# Shaping a minibinder for 6-carboxy-5,6,7,8-tetrahydropterin synthase

The binder covers a patch of target strands and adjoining loops, where histidines and nonpolar groups lie among charged side chains. The target is 6-carboxy-5,6,7,8-tetrahydropterin synthase from Magnetococcales, and the 74-residue minibinder meets it with four strands and their loops. Every structure and binding effect described here is computed, not measured.

Target sequence: MKIARMFKFESAHRLPYHDGKCHRLHGHSYRLEMIFSGTVRQPDEKDPQSGFVADFGIVNDLVKEQLIDRYLDHRDLNASVPGIPYTSAEYLSAWIVGWCMRELEGHPQLGDLKIERVRVWETINAWAEADRQDAEGMNFHV

Starting binder: NEIIEAVKKALKENEEYADYVNAEITDVKIEEYDDHKMVVVIFKKGGKLYKFFFIYYKEDGEADFIGAKDADDQ

The two are predicted to dock like this:
């Protein structure tokens, strides 16, 4: 079963190898979509997470506090995101998949929750999406 | 101060948010970097609080507006 959560944040970045406008520091209002998979818990009067893959409130609090507020929101991504070699939407989406794999998977409150893919919008019409294979292939040094 | 004047100038140039330039400023948060500052200005308008995000460039003293949201959306 799949579940999704959406987040927003504002950040600055630069692309130093770009020969156009993006090499100068500039900002975006980002949108972040995270798509997870996991097992739906059977109804059980002793289980407060019955019928869920995971509690959205728990997922939301962990992602907001440990990812968005810590590394992304109101930050220069080139300075704030540990181990990211470049701050394009492609790299950022893959880095966030890797963060989920390290920090969310195996969490005692999240059951068997797994990250499947992350989509990052830099504008309303432009996005990059990464899966687990993309994150592994980029081999971020964290 | 130079940072507030720069962010107000940037805000005046935005068609959607120019009306906030004269709203009451209740807080300013600044994070320092080598060649720029990340600036958050909190405006009060109509009894509501709004967060406005800017980049301030040390090189030329200019600012760019990034985005805004209701303070309740934090």

Each mutant changes binder residues in the current lead, initially the starting design, and is compared with that lead.

## 1. F53W and D60I

Problem: F53, on strand 3, rests against target E10 and H74, while loop residue D60 pairs with target R24. What do F53W and D60I do?

Solution: They are predicted to weaken binding. No reliable bound arrangement emerges, so crowding and the loss of a charge pair are only possible explanations.

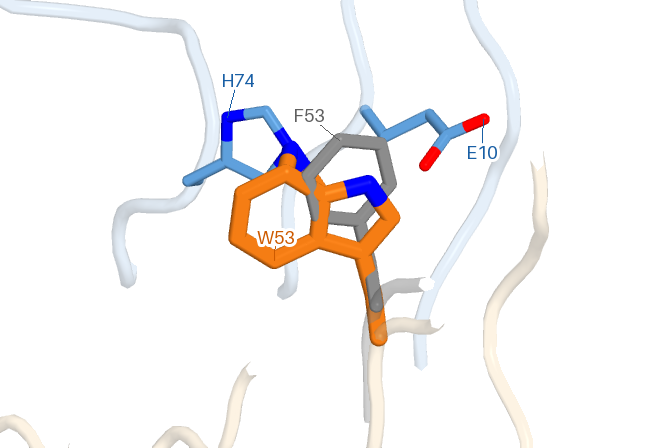
F53W beside target E10 and H74, with the old side chain gray, the new one orange and target residues blue. Dashes in these pictures mark polar contacts in a single prediction; only those that persist from model to model count as bonds in the text.

## 2. F53G

Problem: What if F53G removes the ring lying against target E10 and H74?

Solution: This better predicted binder becomes the current lead. Glycine only grazes target H74, while binder K51 gains a salt bridge to target D73. The ring may have been too bulky here.

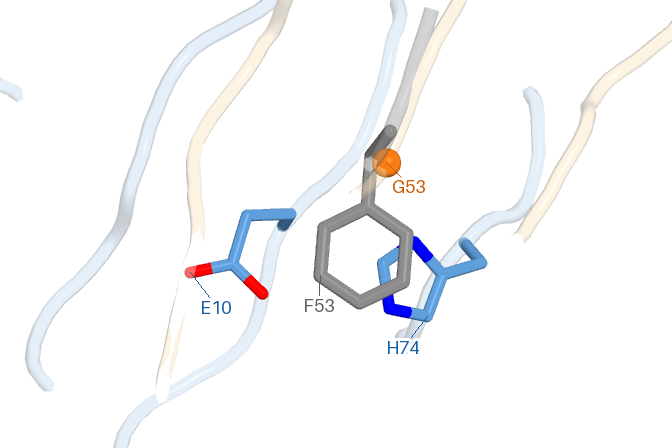
F53G beside target E10 and H74.

## 3. D35W and K69M

Problem: Loop residue D35 pairs with target R14. K69, on strand 4, forms salt bridges with target E10 and D73 and hydrogen-bonds to the target's K8 backbone. How do D35W and K69M fare?

Solution: They are expected to hurt badly. The binder cannot be placed reliably, perhaps because neutral side chains cannot sustain those salt bridges.

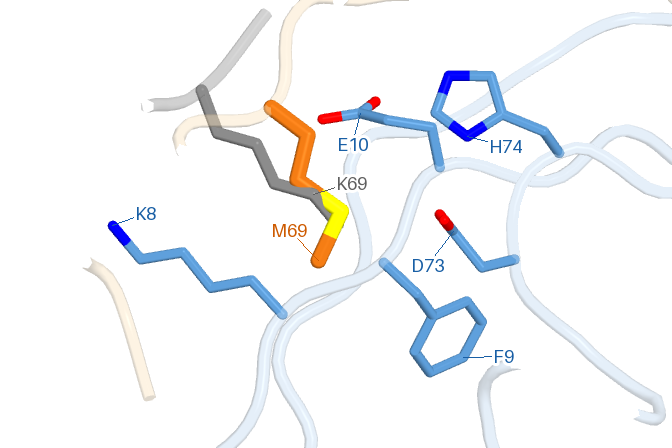
K69M near target K8, E10 and D73.

## 4. D35E and F52L

Problem: D35 pairs with target R14, and F52, on strand 3, brushes target H74. What follows from D35E and F52L?

Solution: The mutant is a poorer predicted binder. Neither new residue holds a steady target contact, and binder K51 loses its bridge to target D73. Charge alone may not suffice at position 35, though F52L could also be responsible.

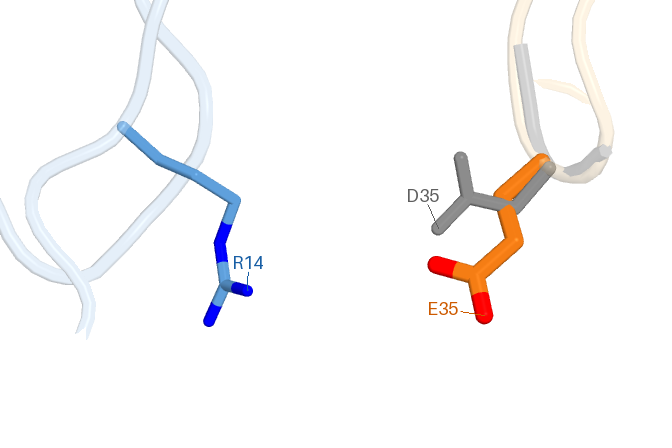
D35E beside target R14.

## 5. V40A and I66L

Problem: V40, on strand 2, touches target H74, while I66, on strand 4, covers target E10, G27 and H28. What comes of V40A and I66L?

Solution: The pair is predicted to strengthen binding and is carried forward. A40 still meets target H74, L66 keeps target E10 and G27, and binder M38 gains target S11. A smaller residue at 40 may let the sheet settle better.

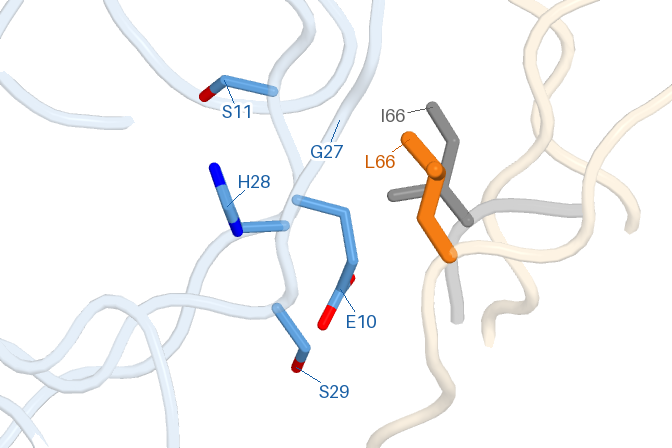
I66L near target E10, G27 and H28.

## 6. A40V

Problem: A40 sits against target H74. What happens when A40V restores valine with L66 in place?

Solution: Predicted binding weakens sharply. Valine still touches target H74, but binder M38 loses target S11, and binder Q74 loses target K8 and K64. This isolates alanine's advantage and suggests that the branched side chain shifts the binder.

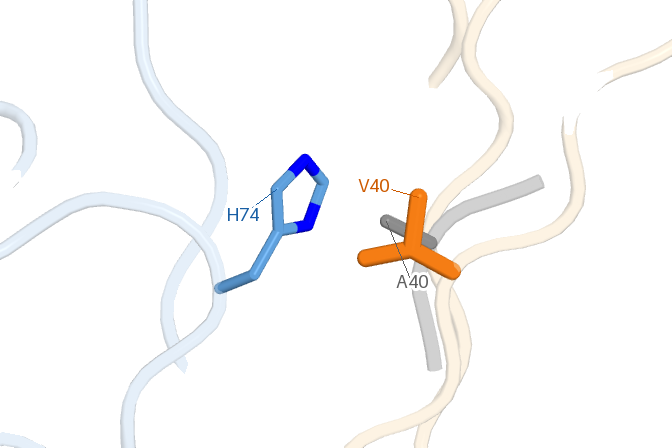
A40V beside target H74.

## 7. G53A and K69R

Problem: G53 grazes target H74, while K69 touches target K8 and pairs with target E10 and D73. How do G53A and K69R fare?

Solution: They are expected to help, and both are kept. A53 reaches target E10, and R69 preserves the salt bridges. Hydrogen bonds to target H74 and L25 appear elsewhere, although some other contacts go. A well-fitting methyl group, arginine's broad charged tip, or both may contribute.

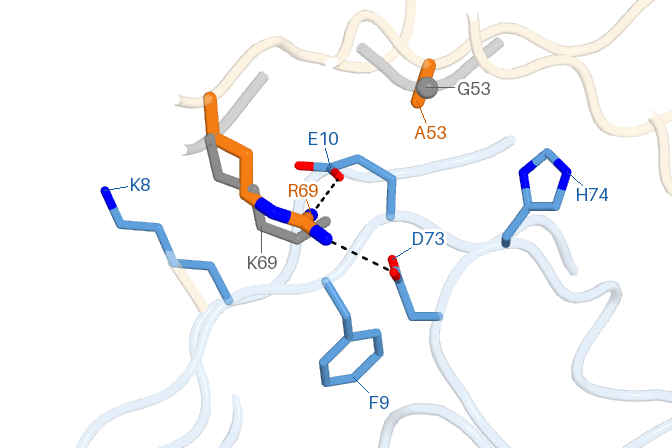
K69R and G53A near target E10, D73 and H74.

## 8. E31P

Problem: E31, on strand 1, forms a salt bridge with target R75. What does E31P do?

Solution: It is predicted to be harmful. Proline touches target H74 instead, probably a poor trade for the charge pair, and it may distort the strand.

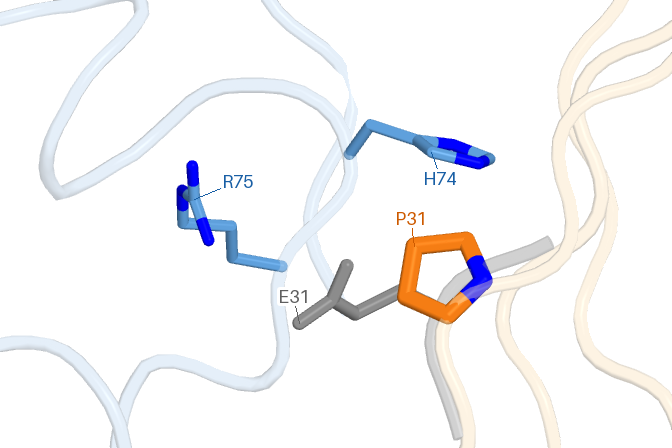
E31P near target H74 and R75.

## 9. M38D and V39H

Problem: On strand 2, M38 lies against target S11, A12, H74 and R75, its backbone hydrogen-bonding to that histidine, which V39 scarcely reaches. What about M38D and V39H?

Solution: This is a much poorer predicted binder, with no dependable docking. Burying a charge in methionine's place is a plausible cause, but V39H may share the blame.

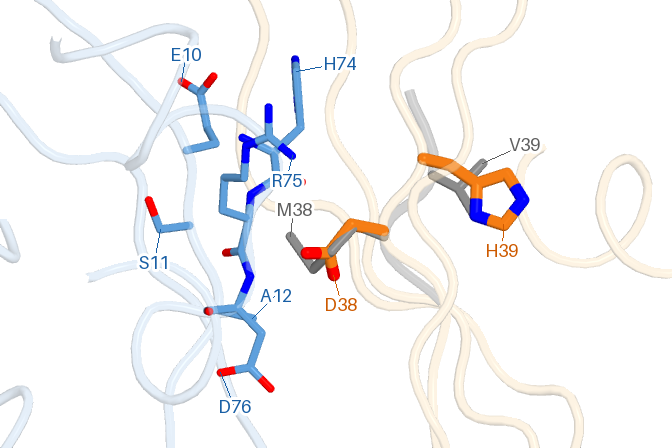
M38D and V39H near target S11, A12, H74 and R75.

## 10. I55T and D73L

Problem: I55, on strand 3, nestles against target A12, L25 and H26. The binder's own D73, in a loop, brushes target K8. What do I55T and D73L bring?

Solution: They are predicted to weaken binding greatly. T55 only skims target A12 and L25, and L73 has no steady partner. Threonine may be too small and polar for this patch.

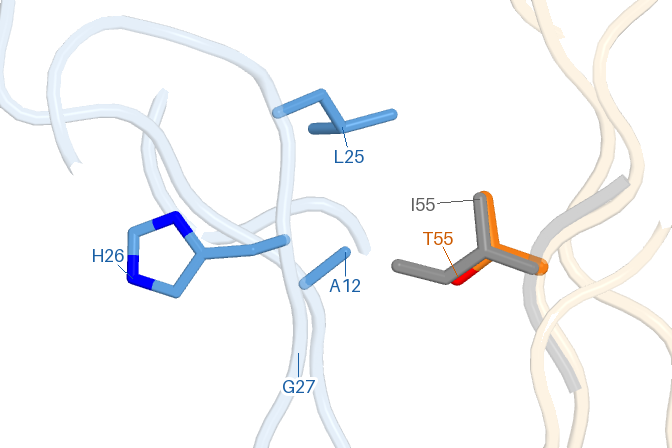
I55T near target A12, L25 and H26.

## 11. I55P and Q74E

Problem: I55 covers target A12, L25 and H26, and the binder's terminal Q74 leans on target K64. How do I55P and Q74E fare?

Solution: They are expected to hurt severely. E74 adds a backbone hydrogen bond to target K64, but P55 hardly reaches target L25, and hydrogen bonds to target H74 disappear. Lost nonpolar contact and a disturbed strand seem likely reasons.

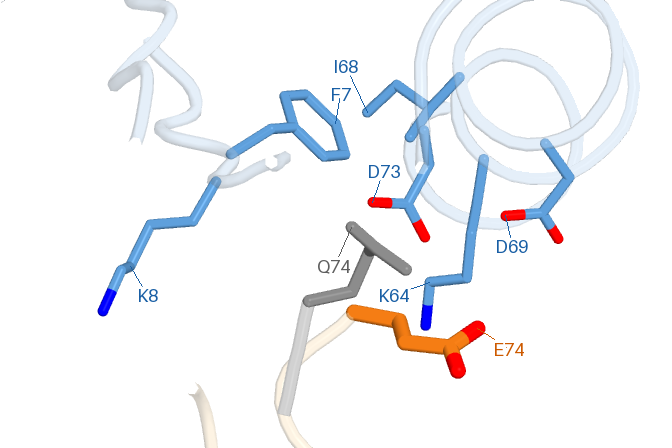
Q74E near target K8 and K64.

## 12. M38L and R69H

Problem: M38 contacts target S11, A12, H74 and R75, while R69 bridges target E10 and D73. What follows from M38L and R69H?

Solution: A poorer predicted binder results. L38 loses target S11, and H69 offers only a hydrogen bond to target E10, with which binder K51 now pairs. Histidine, shorter and mostly neutral, probably replaces arginine poorly.

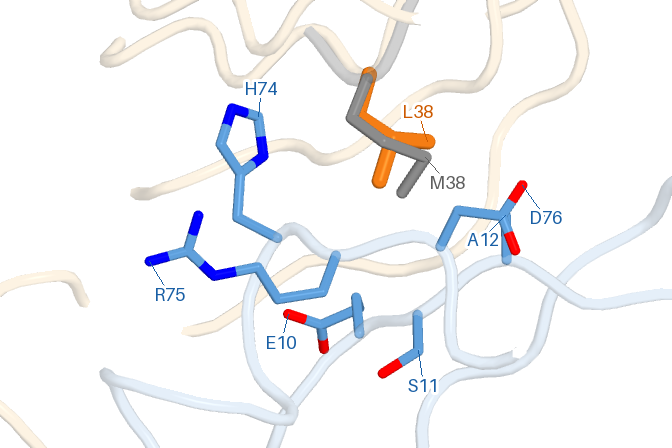
M38L near target S11, A12, H74 and R75.

## 13. L66F and R69E

Problem: L66 rests on target E10 and G27, and R69 pairs with target E10 and D73. What do L66F and R69E do?

Solution: They are predicted to be very harmful. F66 adds contact with target S11 and H28, but E69 puts negative charge beside target E10, and binder Y57 loses target L25. Repulsion plausibly outweighs the extra contact.

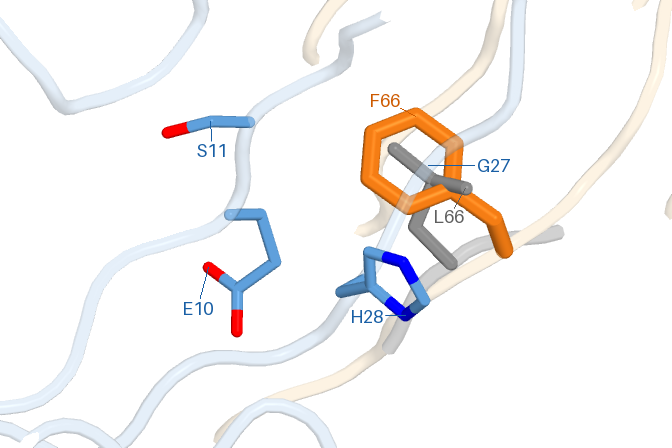
L66F near target E10, S11, G27 and H28.

## 14. K51N and R69V

Problem: K51, on strand 3, pairs with target D73, as does R69, which also reaches target E10. What happens with K51N and R69V?

Solution: Predicted binding is far weaker, and the binder's placement becomes uncertain. This acidic patch probably needs positive partners.

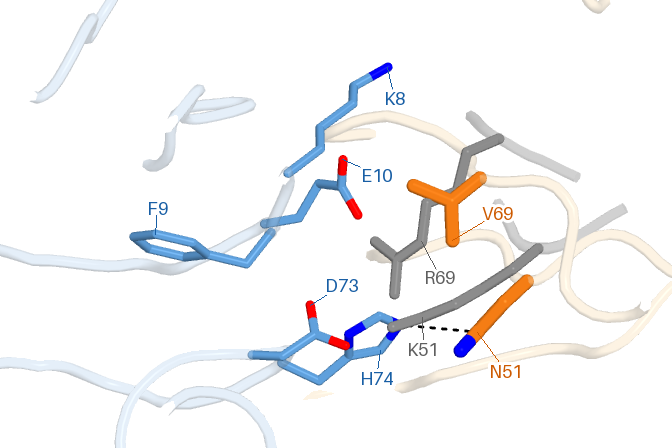
R69V and K51N near target E10 and D73.

## 15. K51R and Q74N

Problem: K51 pairs with target D73, and binder Q74 touches target K64. What comes of K51R and Q74N?

Solution: Together they are predicted to strengthen binding, and they join the current lead. R51 keeps the salt bridge, while N74 hydrogen-bonds to target K64 and the target's K8 backbone. These bonds may anchor the tail, though neither change is tested alone.

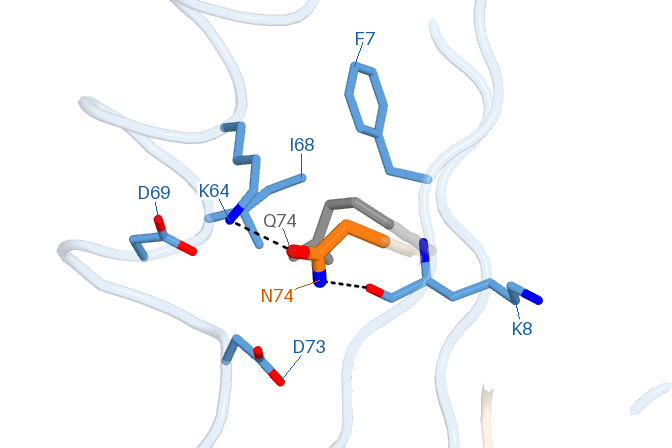
Q74N near target K8 and K64.

## 16. K29E

Problem: K29, on strand 1, hydrogen-bonds through its backbone to target H74. What does the charge reversal K29E do?

Solution: It is predicted to be harmless but no better, so K29 stays. The bond persists, presumably because it needs no particular side chain.

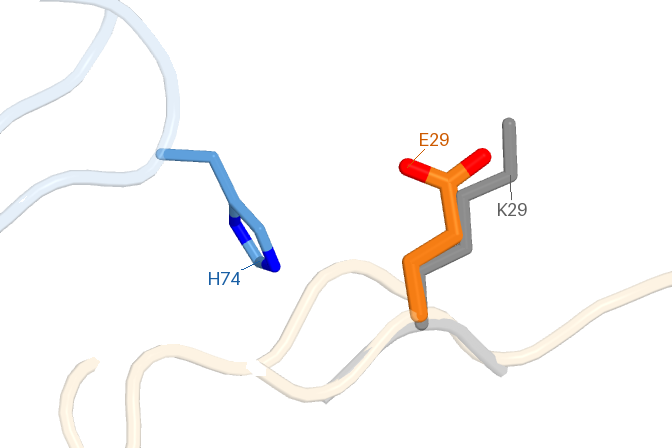
K29E beside target H74.

## 17. Y33H

Problem: Loop residue Y33 lies across target R75, D76 and A79 and hydrogen-bonds to the target's D76 backbone. How does Y33H fare?

Solution: It is expected to hurt greatly. Histidine loses the hydrogen bond and only brushes target D76 and A79, suggesting that tyrosine's reach and hydroxyl matter.

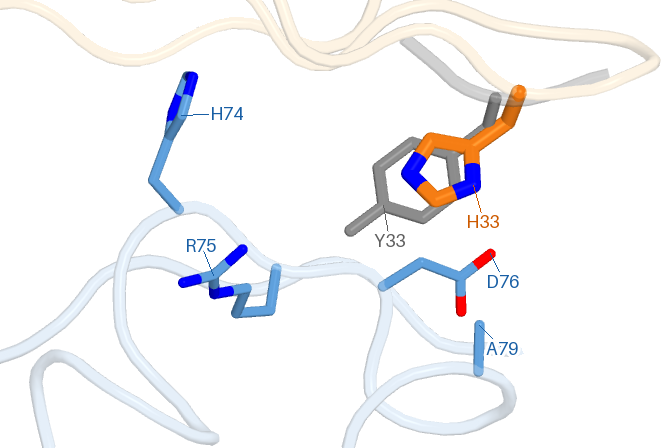
Y33H near target R75, D76 and A79.

## 18. D35W and R69Y

Problem: D35 pairs with target R14, and R69 with target E10 and D73. What do D35W and R69Y bring?

Solution: They make a far poorer predicted binder with no trustworthy placement. Aromatic bulk apparently cannot stand in for these charges.

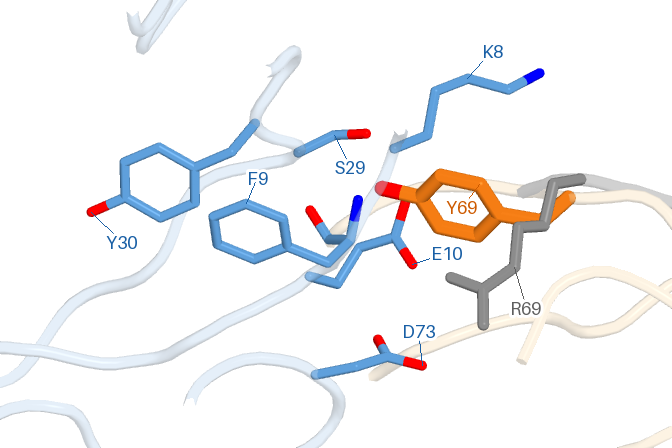
R69Y, laid onto the earlier design's pose, near target K8, E10 and D73.

## What this target wants

Mutant 15 is the best design, a far better predicted binder than the start, with a confidently modelled interface. It carries V40A, K51R, F53A, I66L, K69R and Q74N.

Final binder: NEIIEAVKKALKENEEYADYVNAEITDVKIEEYDDHKMVAVIFKKGGKLYRFAFIYYKEDGEADFLGARDADDN

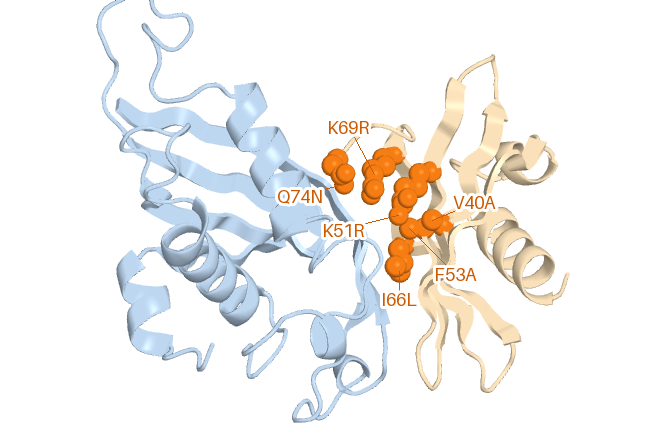
The final complex, with the target pale blue, the binder pale orange and side chains that differ from the start as orange spheres.

The predictions favor a nonpolar center, with binder M38 and I55 around target A12, L66 over target G27, and small alanines at binder positions 40 and 53. Around it they favor matched charges: binder R51 and R69 at the target's E10 and D73 patch, E31 facing target R75, and D35 facing target R14. Binder Y33 and N74 add hydrogen bonds to the target's backbone.

The evidence is clearest at binder positions 31, 33, 40 and 53, where single changes alter predicted binding, while most other preferences rest on paired changes. The predictions argue against bulk at 40 or 53, a shorter ring at 33, polar residues at 38 or 55, proline in the contacting strands, and losing the positive charge at 69.